# Designing an antibody against MORN repeat-containing protein 5

The target is MORN repeat-containing protein 5 from Thalassiosirophycidae, possibly a single domain of it.

Target sequence: MDSSKNNQRPTEEQRPRSLSVENSNYTIAGIKGKYTGEINQEGKPHGSGSFVREHGGITYVGEWRDGGRVREGAYYNGGRLLGNVVWE

Starting antibody Fv, numbered sequentially along each chain: VH: EVQLVESGGGLVKPGGSLRLSCAASGFRFRFQLMHWVRQAPGKGLEWVSSINHDGNNAYYADSVKGRFTISRDNSGNSLFLQMNSLRVEDTAVYYCARLQVPLLDFPNVKVENNWGQGTLVTVSS VL: QSVLTQTPSASGTPGQRVTISCSGSRSILGRNFVYWFQQFPGAAPQLLIYRNNERPSGVPARFSGSKSDTSASLAISGLRSEDEAHYYCAAFDDSLNRWVFGGGTKVTVL

Backbone model:
């Protein structure tokens, strides 16, 4: 438990940084594309994000952990919903 | 718990306007294709409008095109329907809905399906 | 005019099997999953069947569904008085990115 005596002073507390990128080149599961969203300190998708494949226009939006898709997400093509997925 | 709470319905004269709101909680609103579905008194369900996850693509039933505008605020977890040039036949309960669709050819994908309580719009002189 | 056509009513006595039909074009039902919604008076619809014949958690096994390229059916076996409701078939039209609903079938328990 790392708390100062005065937890109301946000200016001196260093909060964890949420790292993110926009339209950055990634290869995910062998597929090249652009990722927008949160990343971990190793630069892997981690948190909320979207990945647009370089070819075909398919977009995945969802939750990520250490470069893998987790919990839930959805696939779109050109704004059309292709479907929802749940990862286990 | 997932909640969808509509507001903004009421009585309005033909030619008038109303703005419906839907407050969403309990799920990742910004991933979802979201919908408005209405039900005239004593009638069936009629799809009205949908908007994709990022708000850049919107779709409308022919009966409302040019008069209704769907929008969303992902930071505020809110869905909206601006209804202009209202007609008597627009009288209905309006539902905000998350109607997930499992990805084709993937086995046994669970979907979530949630409706609000609805908000009544009455268009009458 | 509904893209999906349902008969407006069906009835049965407790314990009977009731079947509700839903007709549609090959371009809708042949390409897309069918869904069924149950709506009690004064309440919002609730999902009853998805992916043609899958039941969400909490839906009793006496509800079952089937689909062909131009029709879908919902069967209620062991009919109970609490099954008296409106039932809607629906599909998500993937070509137009929109939902279509059938006109609904009122099930009456005699």

All structures and binding effects here are computed, not measured.

## Light N97Y

Problem: What happens when tyrosine replaces light Asn97 in CDR-L3?

Solution: Predicted binding is weaker, so the starting design remains the parent. Asn97 hydrogen-bonds to the backbone of target Gly79 and Leu81, while tyrosine keeps only the Leu81 bond. The ring may also crowd light Phe92, which loses contact with target Leu81.

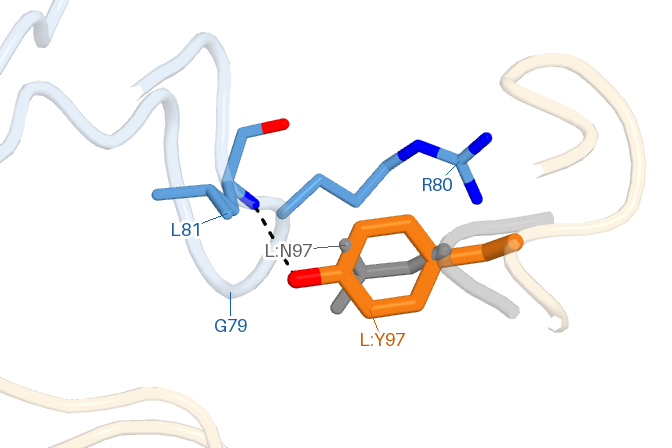
Light N97Y near target Gly79, Arg80 and Leu81, with the old side chain gray, the new orange and the target blue. The close-ups each come from a single predicted structure, whose polar contacts are dashed; only those that persist from model to model count as bonds in the text.

## Heavy N52G + V109F

Problem: How does a glycine in CDR-H2 combine with a phenylalanine in CDR-H3?

Solution: The variant ranks far lower, with no reliable bound structure. In the parent, heavy Asn52 only grazes the target, while heavy Val109 rests against target Val85. Either a looser backbone or an oversized ring could be responsible.

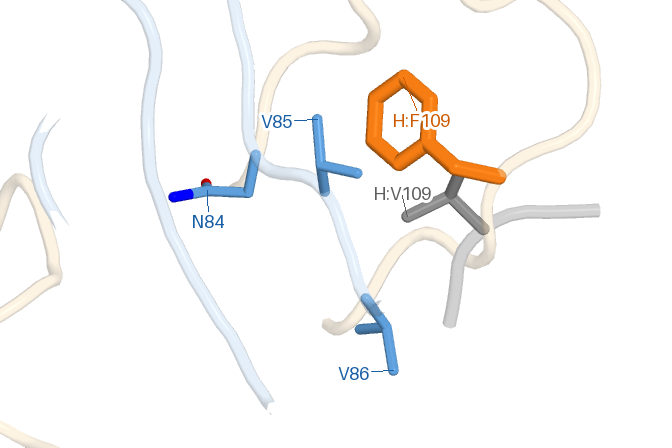
Heavy V109F near target Asn84, Val85 and Val86.

## Heavy Y59R

Problem: Can arginine stand in for tyrosine in CDR-H2?

Solution: Computed binding goes up, and this variant becomes the parent. Both side chains hydrogen-bond to the backbone of target Gly79. Heavy Asn52 now engages target Tyr76 and Gly79, but two backbone hydrogen bonds to Tyr76 disappear, so the contacts do not clearly explain the gain.

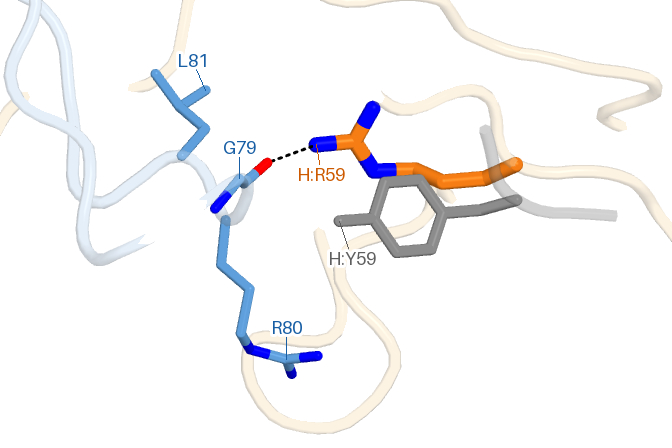
Heavy Y59R near target Gly79, Arg80 and Leu81.

## Heavy L33V + F106E

Problem: What follows from a shorter side chain in CDR-H1 and an acid in CDR-H3?

Solution: The pair is predicted to boost binding and is carried forward. Heavy Val33 keeps leucine's contact with target Leu81, adding packing against Tyr76 and a backbone hydrogen bond to Asn84. Heavy Glu106 gives up target Val85 but retains Trp87, and its charge may suit the nearby arginines. Neither mutation is tested alone.

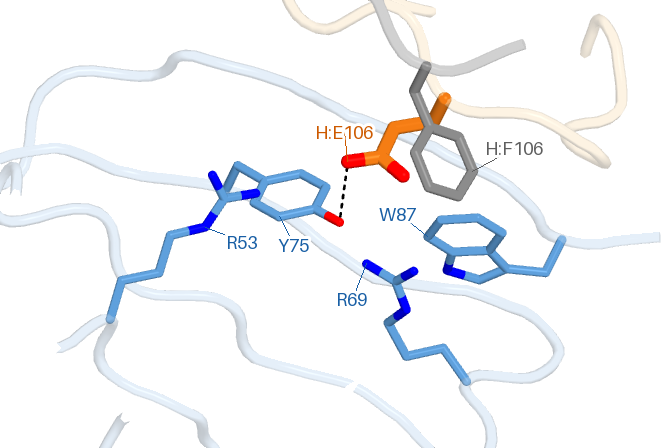
Heavy F106E near target Arg53, Arg69, Tyr75 and Trp87, with the old binder overlaid on the new pose.

## Heavy V33L + E106F + light N97P

Problem: What if both mutations are reversed and proline enters CDR-L3?

Solution: Predicted binding is much weaker, and the pose becomes uncertain. Besides undoing the previous gain, the variant removes the amide with which light Asn97 bonds to target Leu81's backbone. Proline's own share of the loss is unknown.

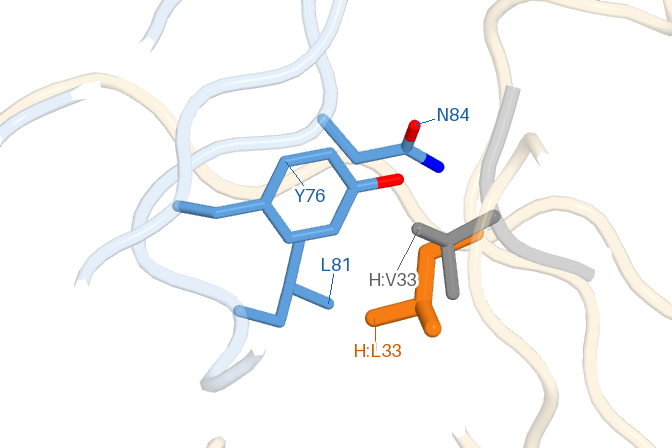
Heavy V33L near target Tyr76, Leu81 and Asn84, overlaid on the parent's pose.

## Heavy F27T + H53K

Problem: Can threonine and lysine replace rings in CDR-H1 and CDR-H2?

Solution: Computed binding goes down sharply, leaving no dependable pose. The parent's heavy Phe27 lies against target Glu72, while heavy His53 contacts target Val61 and both packs against and hydrogen-bonds to Tyr76. Flexible lysine may reproduce that fit poorly, though either mutation could be at fault.

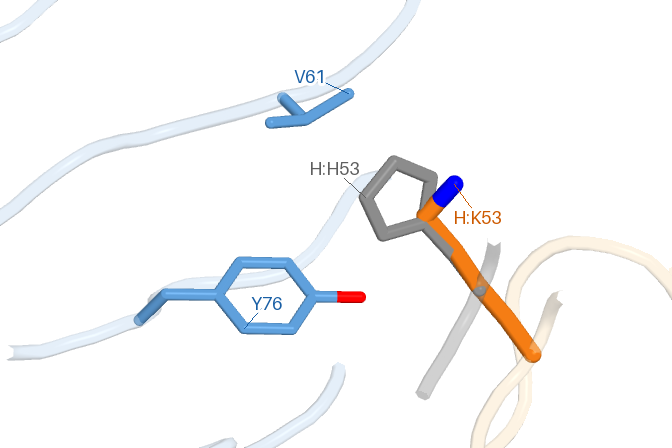
Heavy H53K near target Val61 and Tyr76.

## Heavy V109W

Problem: How does tryptophan fare at this CDR-H3 position?

Solution: It ranks lower than the parent. Heavy Val109 nestles against target Val85 and Trp87, whereas tryptophan only brushes Val86, Trp87 and Glu88. The large ring apparently cannot settle where valine does.

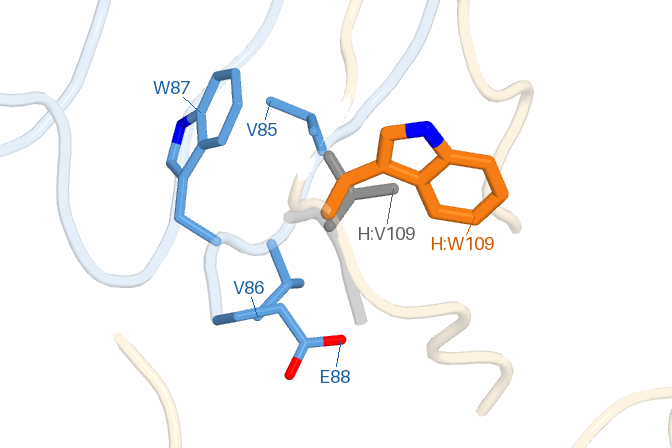
Heavy V109W near target Val85, Val86, Trp87 and Glu88.

## Heavy V33F

Problem: What does an aromatic ring do at position 33 of CDR-H1?

Solution: It is predicted to diminish binding greatly. Phenylalanine retains valine's contacts with target Leu81 and Asn84 but loses Tyr76. Neighboring heavy Gln32 also loses its hold on target Glu72, Gly73 and Asn84, suggesting that the bulk displaces the loop.

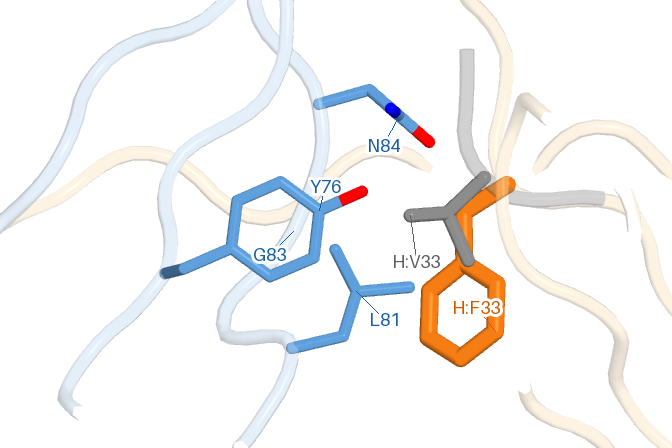
Heavy V33F near target Tyr76, Leu81, Gly83 and Asn84.

## Heavy L103N + V109M + light N97H

Problem: How do two CDR-H3 mutations combine with histidine in CDR-L3?

Solution: The variant ranks much lower. Heavy Leu103 packs against target Leu82, but polar asparagine finds no lasting contact, one plausible cause. Heavy Met109 preserves valine's packing. Light His97 adds a hydrogen bond to target Arg80, while light Asp94 and Ser95 lose theirs.

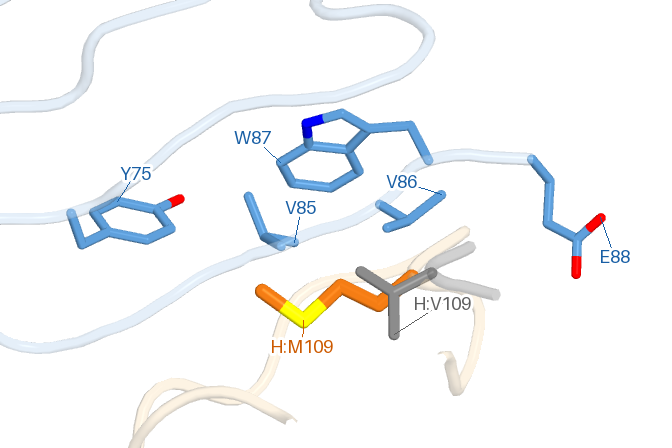
Heavy V109M near target Tyr75, Val85 and Trp87.

## Heavy Q100Y + L103F + light S95R

Problem: What do two rings in CDR-H3 and an arginine in CDR-L3 bring?

Solution: Predicted binding is stronger, making this the new parent. Heavy Phe103 extends leucine's contact with target Leu82 to Ile58 and Tyr75. Heavy Tyr100, like glutamine, hardly reaches target Asn84, and light Arg95 loses serine's backbone hydrogen bond to target Arg80. Broader hydrophobic packing is a likely explanation, although no variant isolates it.

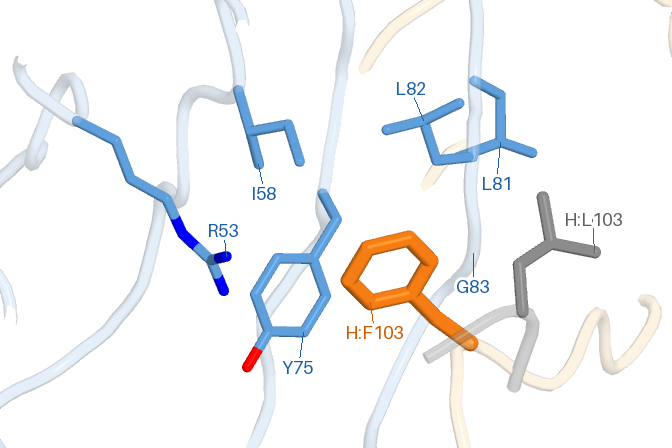
Heavy L103F near target Ile58, Tyr75 and Leu82.

## Heavy F31Y + V101T

Problem: Do hydroxyl groups in CDR-H1 and CDR-H3 matter?

Solution: Computed binding is about level, so the parent stays. Heavy Tyr31 trades packing against target Ser48 for a hydrogen bond and still covers Gly62, Glu63 and Glu72. Heavy Thr101, shaped like valine, keeps backbone pairing with target Asn84 but loses a second bond to it.

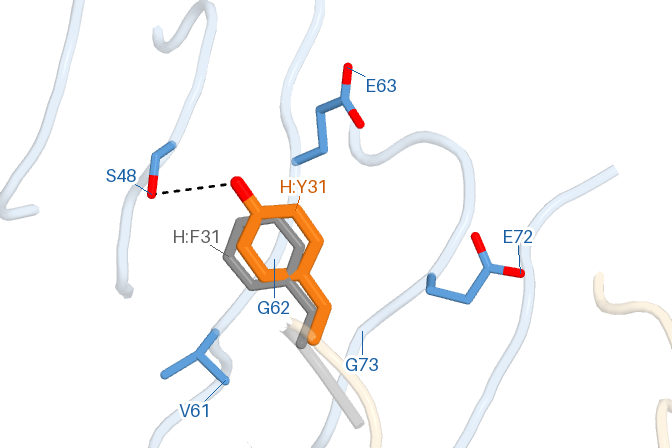
Heavy F31Y near target Ser48, Gly62, Glu63 and Glu72.

## Heavy Q32Y + F103R + P107L

Problem: What happens with tyrosine in CDR-H1 plus arginine and leucine in CDR-H3?

Solution: The variant ranks far lower and has no trustworthy pose. Heavy Gln32's amide, which bonds to target Gly73 and Asn84, is gone, and a charge replaces heavy Phe103's hydrophobic ring. Heavy Pro107 scarcely meets target Trp87 but may shape the loop. Any of these could matter.

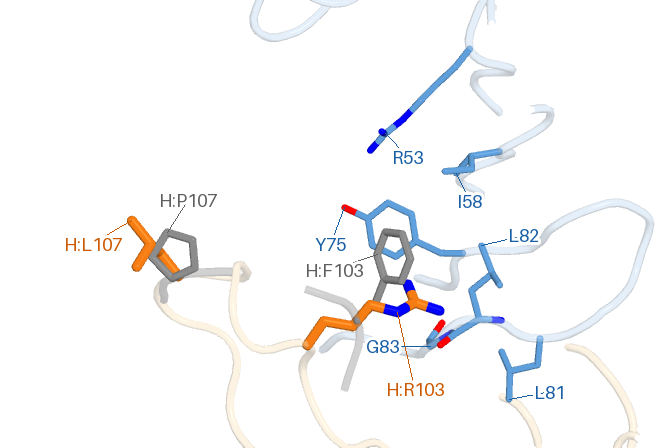
Heavy F103R + P107L with target Ile58, Tyr75 and Leu82, overlaid on the parent's pose.

## Heavy F27H

Problem: What does a more polar ring do here in CDR-H1?

Solution: Predicted binding is essentially unchanged, and the parent is retained. Either ring only skims target Glu72. Nearby changes may offset each other: heavy Arg28 loses its salt bridge to target Glu63, while heavy Gln32 gains a hydrogen bond to Glu72.

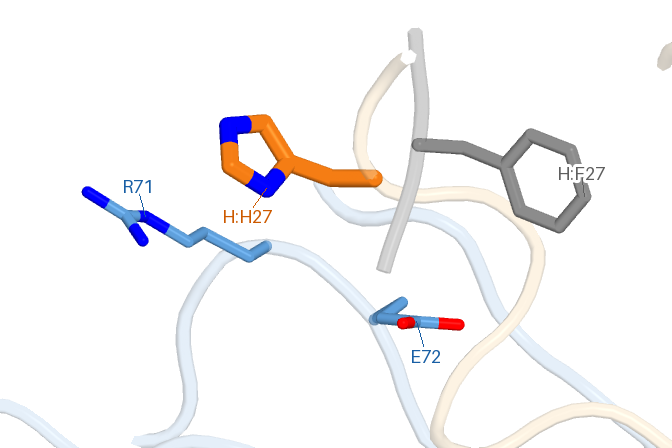
Heavy F27H near target Arg71 and Glu72.

## Heavy F31N + Y100R + F103G

Problem: How does the design respond to replacing three aromatic residues?

Solution: Computed binding goes down steeply, and no convincing pose emerges. Heavy Tyr100 has little contact to lose, but heavy Phe31 and Phe103 each cover a patch of the target. Asparagine and glycine are probably too small to replace them, though the effects cannot be separated.

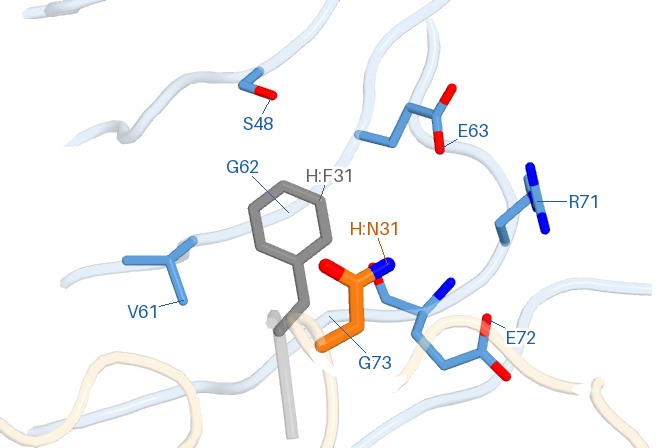
Heavy F31N near target Ser48, Gly62, Glu63 and Glu72, overlaid on the parent's pose.

## Heavy R30E

Problem: What does reversing a charge in CDR-H1 do?

Solution: The variant ranks about the same and is not kept. Heavy Arg30 merely grazes target Ser48, and glutamate makes no persistent contact, so this charge seems peripheral.

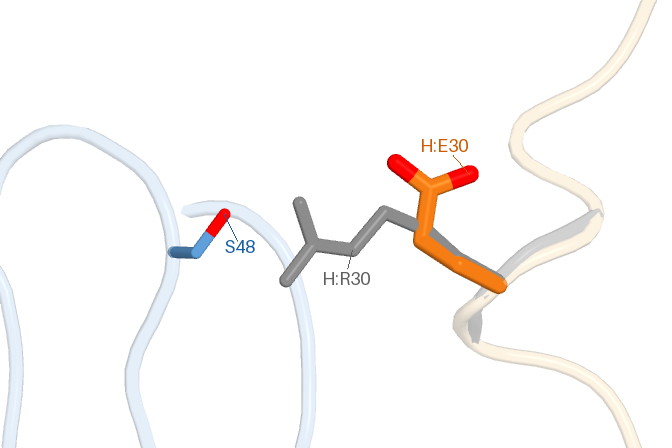
Heavy R30E near target Ser48.

## Heavy N52A

Problem: Can alanine replace this asparagine in CDR-H2?

Solution: Predicted binding holds steady, and the parent stays. Alanine still packs against target Tyr76 but loses the hydrogen bond to Gly79's backbone, which therefore appears dispensable.

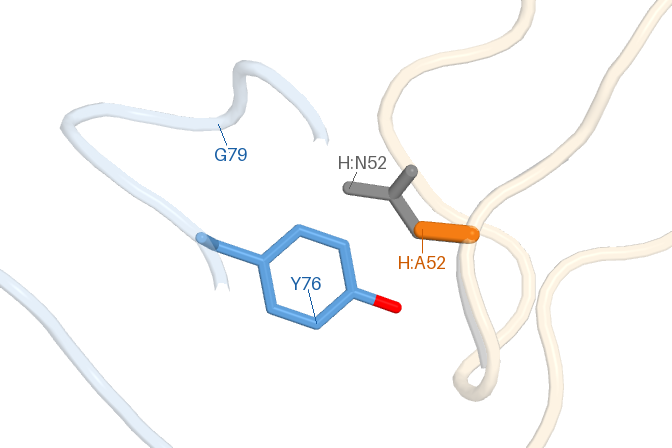
Heavy N52A near target Tyr76 and Gly79.

## What this target wants from a binder

The best design carries heavy L33V + Y59R + Q100Y + L103F + F106E + light S95R. It ranks far higher than the start, with a confidently predicted interface.

Final sequence: VH: EVQLVESGGGLVKPGGSLRLSCAASGFRFRFQVMHWVRQAPGKGLEWVSSINHDGNNARYADSVKGRFTISRDNSGNSLFLQMNSLRVEDTAVYYCARLYVPFLDEPNVKVENNWGQGTLVTVSS VL: QSVLTQTPSASGTPGQRVTISCSGSRSILGRNFVYWFQQFPGAAPQLLIYRNNERPSGVPARFSGSKSDTSASLAISGLRSEDEAHYYCAAFDDRLNRWVFGGGTKVTVL

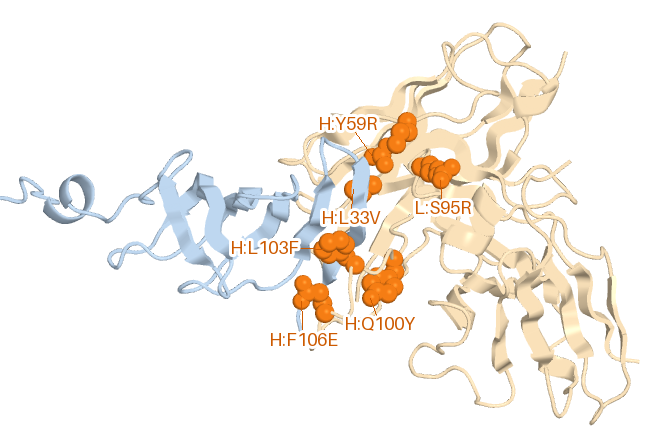
The final complex, with the target pale blue, the binder pale orange and side chains that differ from the start as orange spheres.

The predictions favor hydrophobic side chains sized to their sites. These are an aromatic at heavy 31 over target Gly62, Glu63 and Glu72, phenylalanine at heavy 103 against target Ile58, Tyr75 and Leu82, and compact valines at heavy 33 and 109, facing target Tyr76 and Leu81, and Val85 and Trp87, respectively.

They also favor keeping the polar contacts of heavy Gln32, heavy His53 and light Asn97, along with arginine at heavy 59. In the final model, heavy Arg28, Arg98 and Glu106 form salt bridges with target Glu63, Glu72 and Arg69, respectively. Heavy Val101, Asn108 and Lys110 pair backbones with target Asn84, Glu88 and Val86.

Heavy 27, 30 and 52 tolerate histidine, glutamate and alanine, respectively. The predictions argue against bulky rings at heavy 33, heavy 109 and light 97 and, less certainly because other mutations came along, against polar or tiny residues at heavy 103.